Mutating a minibinder against a bacterial cupin protein

The target is the (S)-ureidoglycine aminohydrolase cupin domain-containing protein from Pseudomonadaceae.

Target sequence: MSIVRIPASAPLTFGEAITLGSSEQELVAQARIAAHLELPDARGSVGVWECSPGSFRRQVVQAEYSYIVSGAGCFTPDTGESVNFSAGDALYFPANSQGTWVIHQNLRKTYLILE

Starting binder sequence: NEDEEKREIARGILKEVKERVSPESFDKFIEGAQEYVSSGDMKIQAAINSPEFYNALLNEDEEALFRILQKLTLREARRLFKIIRSAAKEQ

Backbone model:
Amino acid sequence: MSIVRIPASAPLTFGEAITLGSSEQELVAQARIAAHLELPDARGSVGVWECSPGSFRRQVVQAEYSYIVSGAGCFTPDTGESVNFSAGDALYFPANSQGTWVIHQNLRKTYLILE
Amino acid sequence: NEDEEKREIARGILKEVKERVSPESFDKFIEGAQEYVSSGDMKIQAAINSPEFYNALLNEDEEALFRILQKLTLREARRLFKIIRSAAKEQ
């Protein structure tokens, strides 16, 4: 595989939006991805993820490194203290992190998900 | 062959659900499975959210499930199986 540029802060063509969390909430988060690339030998994936404001629970089974390009939010582990983040922050989620995302402002992140 | 492995994955998914998920907990299991989807797995998220997937699992319909897996790459199908196993263990 050659070097691949992920144009994380550029205008991108996103796929179809997917609802995250309960559709009965006041704010219903909707997520899209762009520039998604599967790594060779099933080692993981890279890409860009955007999500509108809302709240949803995640089991982060695969370890993930993400850089926040824009927006703001919070991840609250099932046990432990909340982590607030905004543009300019990077996040590392160890495999099997469990908790709740709250997206405050439309969030764009670029990710590396490790198998 | 990829189709043969996808058929095995479909059978494996149905086995996990039958062995670990009761009729009473099925809807909670489906909701829980959605929580295990990673940021990059939007095709997997769409599949789990679909009525076709729900009904394939509920009715133990291997051919319907296989057709869903045919829309995924083999890597995506393997990840879906791992997600189902994880969600089923939480039952």
């Amino acid at each position: 595989m050659s070097i691949v540029r992920i144009p994380a802060s550029a205008p991108l063509t996103f796929g179809e939006a997917i609802t995250l969390g309960s559709s009965e909430q006041e704010l219903v988060a909707q997520a899209r991805i762009a520039a998604h690339l599967e790594l060779p030998d099933a080692r993981g994936s890279v890409g860009v993820w955007e999500c509108s404001p809302g709240s949803f629970r995640r089991q982060v089974v695969q370890a993930e490194y993400s850089y926040i390009v824009s927006g703001a939010g919070c991840f609250t582990p099932d046990t432990g203290e909340s982590v607030n983040f905004s543009a300019g922050d990077a996040l590392y989620f160890p495999a099997n992190s469990q908790g709740t995302w709250v997206i405050h402002q439309n969030l764009r992140k670029t990710y590396l998900i490790l198998e | 062959n990829e189709d043969e492995e996808k058929r095995e994955i479909a059978r494996g998914i149905l086995k996990e659900v039958k062995e670990r998920v009761s009729p009473e907990s099925f809807d909670k299991f489906i909701e829980g499975a959605q929580e295990y989807v990673s940021s990059g797995d939007m095709k997997i998220q769409a599949a789990i959210n679909s009525p076709e997937f729900y009904n394939a699992l509920l009715n133990e319909d291997e051919e319907a499930l296989f057709r869903i897996l045919q829309k995924l790459t083999l890597r995506e199908a393997r990840r879906l199986f791992k997600i189902i196993r994880s969600a089923a263990k939480e039952q």

No experiment stands behind these structures or binding outcomes; all are computed predictions.

Q: Does the R79Y mutation make the starting binder stick better to the target?

A: No, predicted binding is far worse. Binder Arg79, in helix 6, forms a salt bridge with target Glu115, whereas the mutant cannot be placed reliably on the target. Tyrosine is neutral, so the lost positive charge may be responsible.

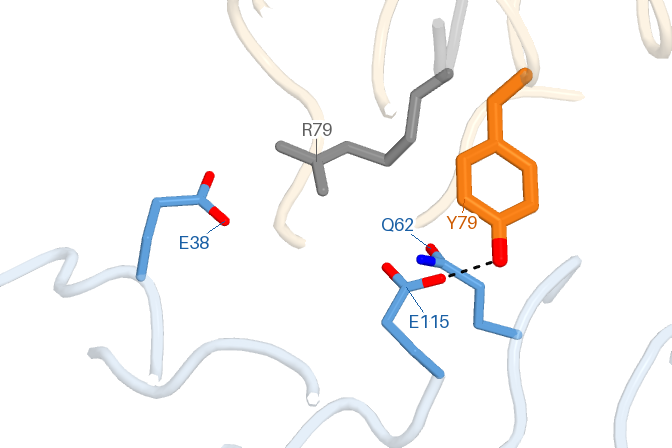
R79Y near target Glu38, Gln62 and Glu115, with the old side chain in gray, the new one in orange and target residues in blue. Dashes in these pictures mark polar contacts in a single prediction; a bond that most other predictions lack is treated as absent in the text.

Q: Does A46V strengthen the binding of the starting design?

A: No, modelled binding gets much weaker. Binder Ala46, in helix 3, only grazes target Ile18, and with valine the docking becomes uncertain. There may be too little room for a branched side chain.

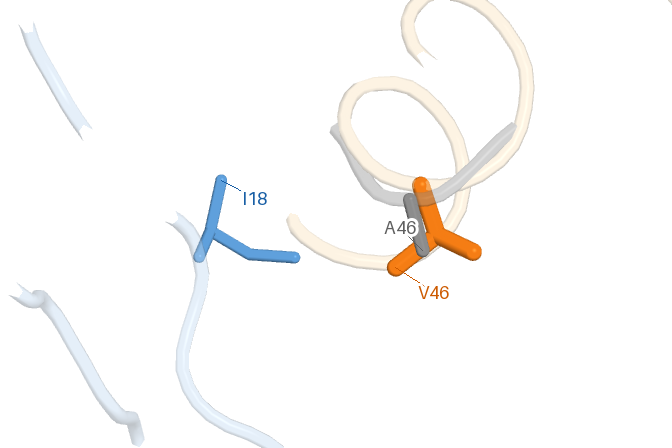
A46V beside target Ile18.

Q: Suppose M42L+R75S is introduced into the starting binder. What happens to its binding?

A: It is predicted to improve. In helix 3, binder Leu42 keeps methionine's contacts with target Ile18, Ala31 and Ile33 and adds Arg32. In helix 6, Ser75 gives up arginine's contact with target Ala42. Binder Ala46 now rests against target Ile18, and binder Arg79 trades target Glu115 for Glu38. Leucine plausibly fits the largely nonpolar patch better, though neither mutation is tested alone. This mutant becomes the parent sequence, the best so far and the base for further mutations.

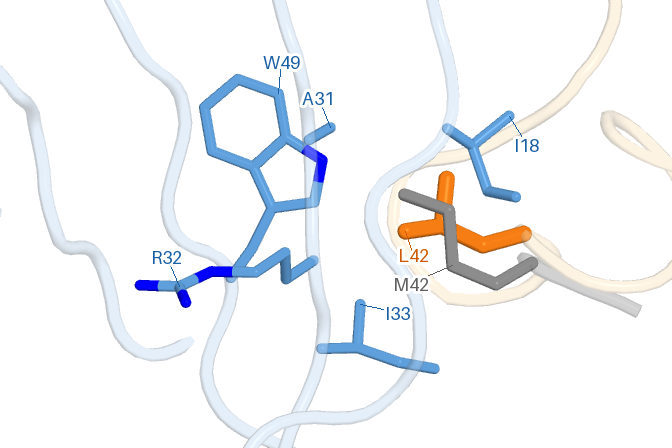
M42L among target Ile18, Ala31, Arg32, Ile33 and Trp49.

Q: Would the E35T+R79A mutant outcompete the parent sequence for the target?

A: No, it is expected to lose by a wide margin. Binder Glu35, in helix 2, lies against target Arg57, pairs with its charge, and shares a backbone hydrogen bond with target Gln59. Binder Arg79 pairs with target Glu38. The mutant has no dependable binding mode, possibly because neither new residue can form a salt bridge.

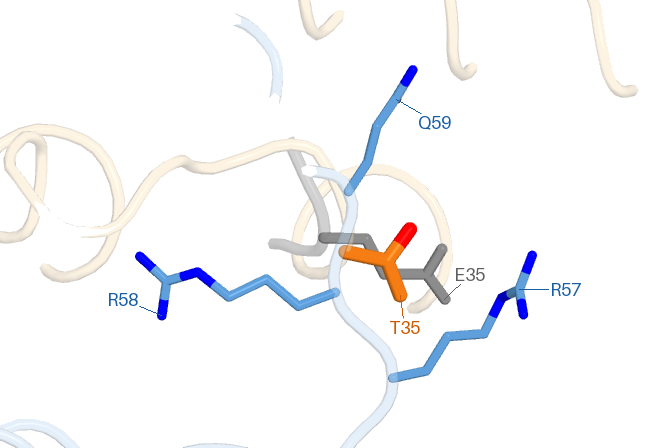
E35T with target Arg57, Arg58 and Gln59.

Q: Relative to the parent sequence, is Y36T+G40M+N49S a tighter or a looser binder?

A: Much looser in the prediction, with no trustworthy complex. Binder Tyr36 in helix 2 covers target Gln59 and Val61, and binder Asn49 in helix 3 hydrogen-bonds to the backbone of target Thr19. Gly40, in the loop between these helices, skims target Ile33, His36, Tyr111 and Ile113. Methionine may crowd that space, while threonine and serine may fall short of their partners.

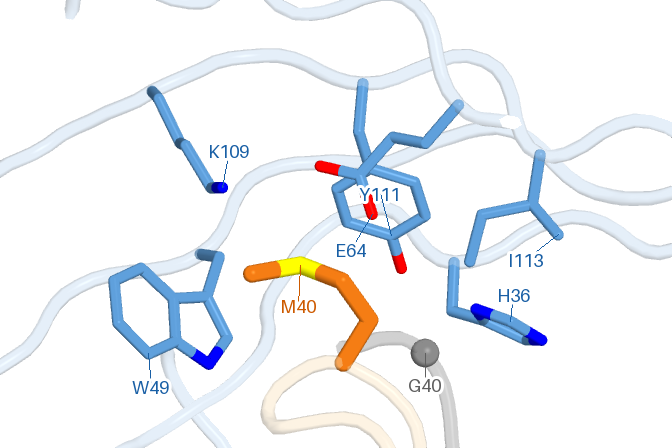
G40M among target His36, Trp49, Tyr111 and Ile113.

Q: Does S38T help the binder hold on to the target?

A: No, computed binding is far worse. Ser38, in the binder's loop, hydrogen-bonds to target Gln62, but threonine merely brushes Gln62 and Ile113. Binder Ala46 and Asn49 also lose their contacts with target Ile18 and Thr19, respectively. This suggests that one extra methyl group in the loop can shift how helix 3 sits.

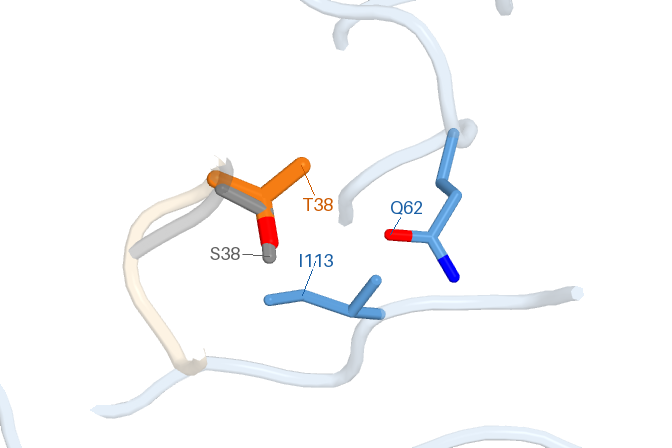
S38T beside target Gln62 and Ile113.

Q: Does E35Q+S38Y+Q45Y strengthen binding?

A: No, predicted binding gets much weaker, and the binder's placement is unclear. Binder Gln45, in helix 3, lies against target Ile18 and Leu20 and hydrogen-bonds to Arg58. Tyrosines may be too bulky there and at position 38, beside target Gln62, while Gln35 lacks the charge to pair with target Arg57. These effects cannot be separated.

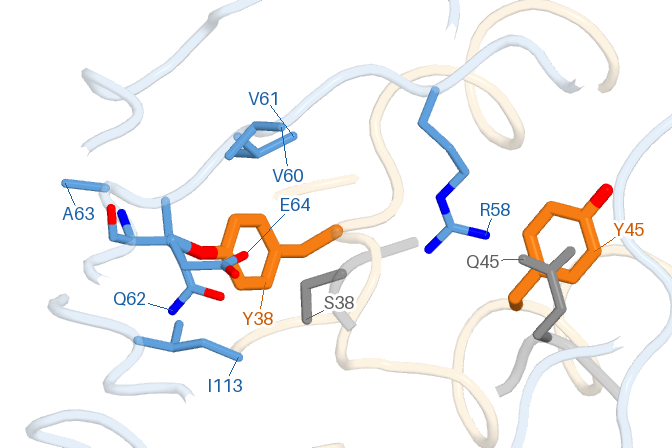
S38Y and Q45Y with target Arg58, Val61, Gln62, Glu64 and Ile113.

Q: Suppose the binder carries Q34Y+L42E+Q45I. What happens to its binding?

A: It is expected to weaken sharply, and no convincing complex emerges. In the parent sequence, Gln34 in helix 2 bonds to target Arg58 through its backbone, and Leu42 and Gln45 both meet target Ile18. Putting glutamate's charge on that nonpolar surface is a likely cost, although the other mutations may contribute.

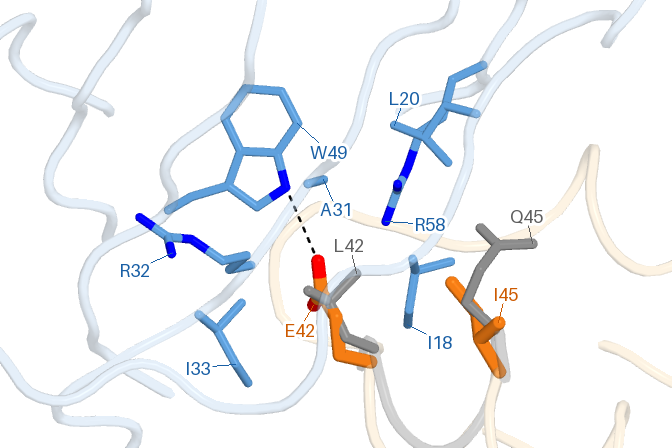
L42E and Q45I with target Ile18, Leu20, Ala31, Ile33 and Arg58.

Q: Would S39W+G40N+L42V outcompete the parent sequence?

A: No, it is predicted to lose badly, with no settled position on the target. Ser39, in the binder's loop, nestles against target Trp49 and hydrogen-bonds to Glu64 and Lys109. Tryptophan here and asparagine at position 40 probably overfill the site, and the shorter Val42 may reach less of the patch around target Ile33.

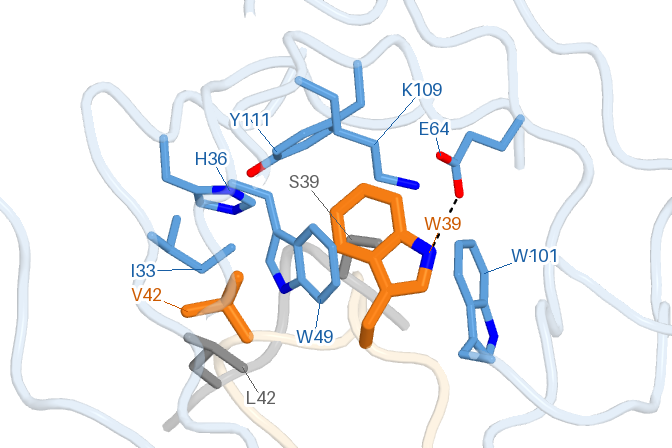
S39W and L42V with target Ile33, Trp49, Glu64 and Lys109.

Q: Is Q34D+Q45F+R79N a tighter or a looser binder than the parent sequence?

A: Far looser, as modelled. The mutations affect binder Gln34 and Gln45, both hydrogen-bonded to target Arg58, and remove the charge that pairs with target Glu38. The mutant's docking is too doubtful to show which matters most.

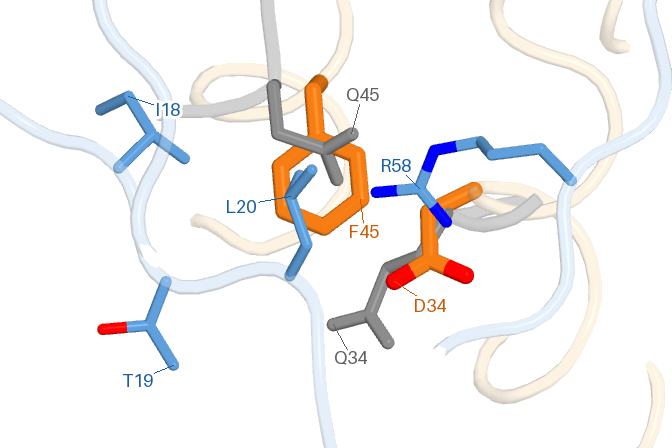
Q45F and Q34D with target Ile18, Thr19, Leu20 and Arg58.

Q: Does N49Q make the binder stick better?

A: Yes, it improves predicted binding. Binder Gln49 keeps asparagine's hydrogen bond to the backbone of target Thr19. Elsewhere, binder Ser39 gains contact with target Tyr111, and binder Gln45 leaves target Leu20. Carrying the same amide on a longer arm may preserve the bond while letting the loop settle. The mutant becomes the parent sequence.

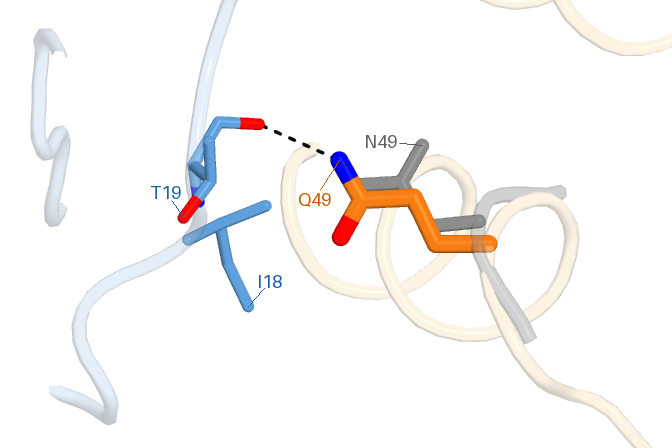
N49Q beside target Ile18 and Thr19.

Q: Does E35S+G40L+Q49V strengthen binding to the target?

A: No, computed binding gets much weaker, without a credible bound arrangement. Ser35 cannot form glutamate's salt bridge with target Arg57, and Val49 has no amide to offer target Thr19. Leu40 adds bulk where glycine already skims the target, so crowding is another possible cause.

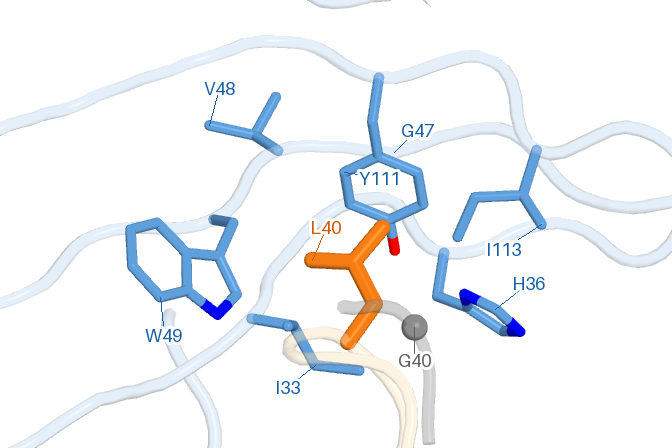
G40L, with the mutant laid onto the earlier design's pose, among target Ile33, His36, Trp49, Tyr111 and Ile113.

Q: Suppose Y36R+Q45L+I84V is introduced. What happens to binding?

A: It is expected to improve. Binder Arg36 keeps tyrosine's packing against target Gln59 and Val61 and adds a hydrogen bond to Gln59. Binder Leu45 stays on target Ile18 but gives up glutamine's bond to Arg58. Position 84, in helix 6, makes no lasting target contact before or after. Binder Ser38 now leans on target Ile113, while the backbones of binder Gln34 and Val37 release target Arg58. Arginine's polar tip and leucine's nonpolar surface may outweigh the lost bonds, but no single mutation can be credited. All three pass into the parent sequence.

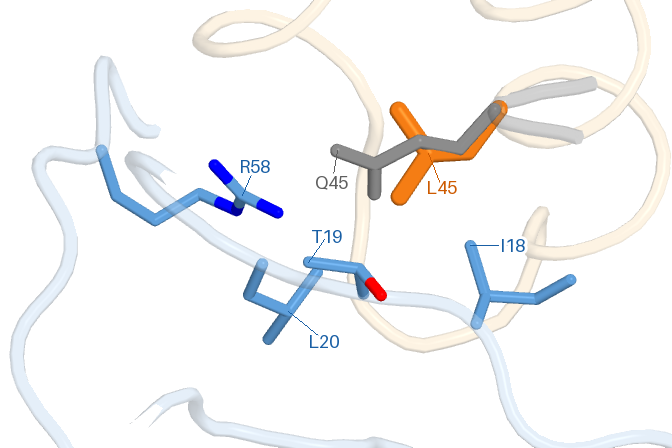
Q45L with target Ile18, Thr19, Leu20 and Arg58.

Q: Would S38A+S39P outcompete the parent sequence for the target?

A: No, it is predicted to lose. Binder Ala38 has only glancing contact with target Arg58, Gln62 and Ile113. Binder Pro39 sits against target Trp49, Lys109 and Ile113, but loses serine's contact with Tyr111 and its hydrogen bonds to Glu64 and Lys109. Packing alone seems a poor substitute for a hydroxyl beside those charged groups.

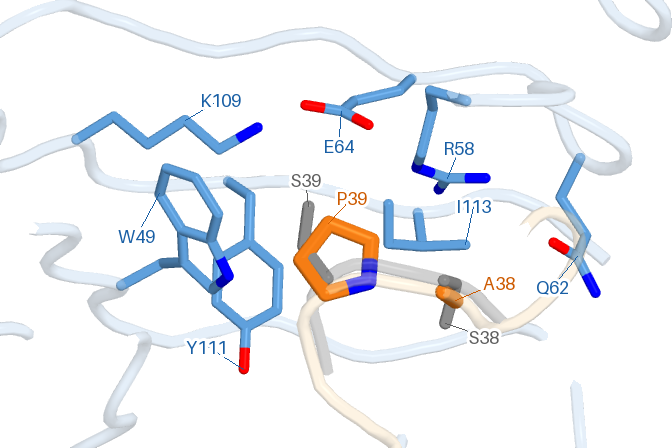
S39P and S38A with target Trp49, Gln62, Glu64, Lys109 and Ile113.

Q: Relative to the parent sequence, does E35Q+L42S bind more tightly or more loosely?

A: Much more loosely in the prediction, and its placement is unreliable. Gln35 keeps glutamate's shape without the charge that suits target Arg57. Ser42 is small and polar where leucine covers target Ile18, Ala31, Arg32 and Ile33. Either loss could explain the drop.

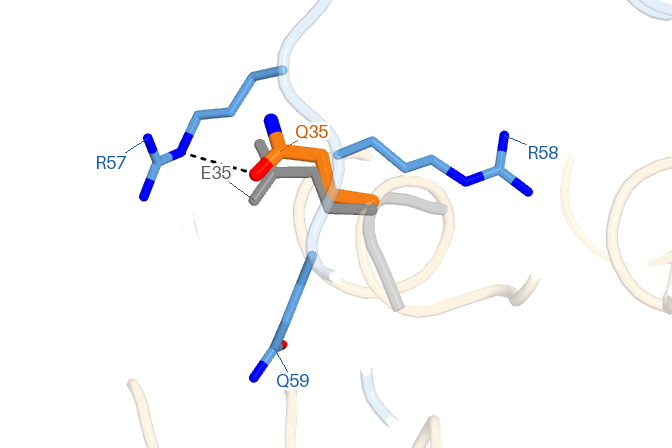
E35Q with target Arg57, Arg58 and Gln59.

Q: Does D41L+L42P+L45M give the binder a better grip?

A: No, modelled binding is far worse, with no well-defined complex. Replacing Asp41 in the binder's loop removes a negative charge near target Glu38, which might be helpful alone. However, both binder leucines resting on target Ile18 also change, and proline may distort the start of helix 3.

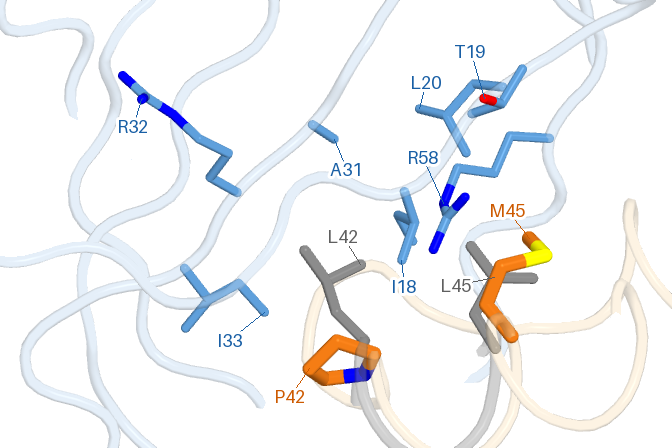
L42P and L45M with target Ile18, Leu20, Ala31, Arg32 and Ile33.

Q: Does R36W+V37Q+L45I strengthen binding?

A: No, predicted binding gets much weaker. Binder Trp36 still covers target Gln59 and Val61 but loses arginine's hydrogen bond, and binder Ile45 scarcely reaches target Ile18. In the binder's loop, Gln37 presses against target Arg58, which valine only grazes, and makes a backbone bond with target Gln59. Binder Ser39 gains bonds to target Arg58 and Glu64, and binder Asp41 is no longer close to target Glu38. With such gains, the contacts do not readily explain so large a decline.

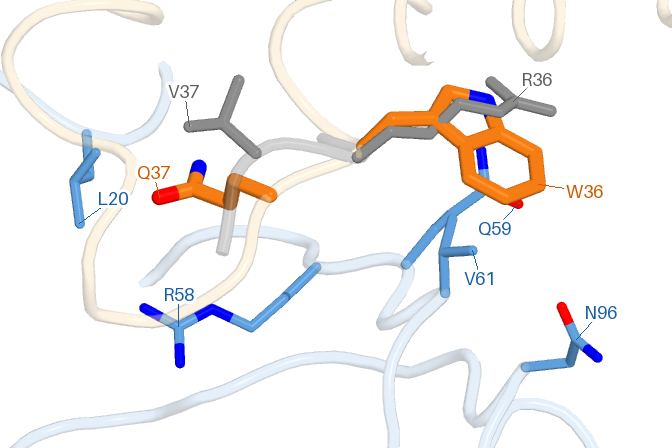
R36W and V37Q with target Arg58, Gln59 and Val61.

Q: Suppose S38V+E76K is introduced. What happens to binding?

A: It is expected to weaken greatly. Binder Val38 keeps serine's contact with target Ile113 and adds Gln62, and the backbone of binder Val37 regains target Arg58. In helix 6, Lys76 turns a like-charge encounter with target Glu38 into a salt bridge. These apparent gains leave the result unexplained, although S38T suggests that position 38 tolerates branching poorly.

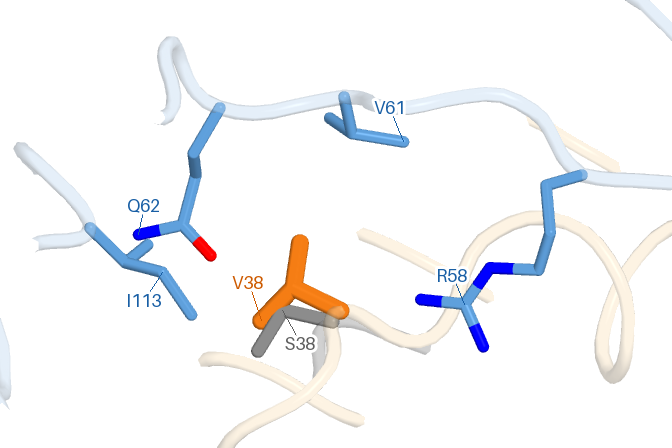
S38V with target Arg58, Val61, Gln62 and Ile113.

The best design in the series carries Y36R+M42L+Q45L+N49Q+R75S+I84V. It is predicted to bind far better than the starting binder, and its interface is modelled with confidence.

Final binder sequence: NEDEEKREIARGILKEVKERVSPESFDKFIEGAQERVSSGDLKILAAIQSPEFYNALLNEDEEALFRILQKLTLSEARRLFKIVRSAAKEQ

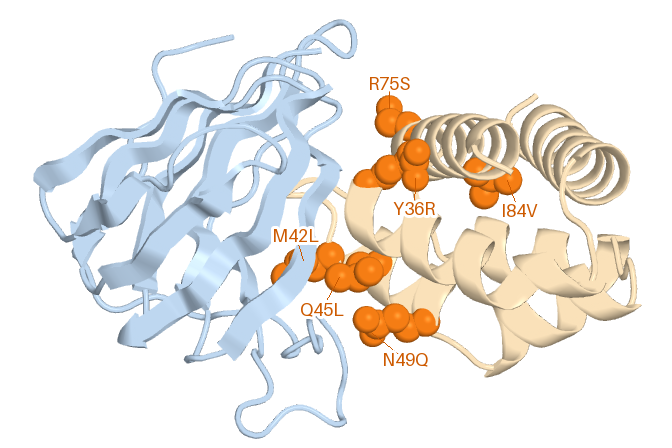
The whole final complex, with the target in pale blue, the binder in pale orange and side chains that differ from the start as orange spheres.

The predictions favor a binder with small residues in the loop between helices 2 and 3: Ser38 against target Ile113, Ser39 against target Trp49 and Tyr111 with hydrogen bonds to Glu64 and Lys109, and glycine at 40. On helix 3, they favor leucines at 42 and 45 for the nonpolar patch around target Ile18, alanine at 46, and glutamine at 49 for the backbone of target Thr19. Charged binder residues complete the interface, with Glu35 meeting target Arg57, Arg36 meeting target Gln59 and Val61, and Arg79 meeting target Glu38.

The clearest things to avoid, each tested alone, are threonine at binder position 38, valine at 46 and tyrosine at 79. Combined mutants also argue, less directly, against bulk at 39 or 40, a neutral residue at 35 and a polar one at 42. Extra contacts do not by themselves mean better predicted binding.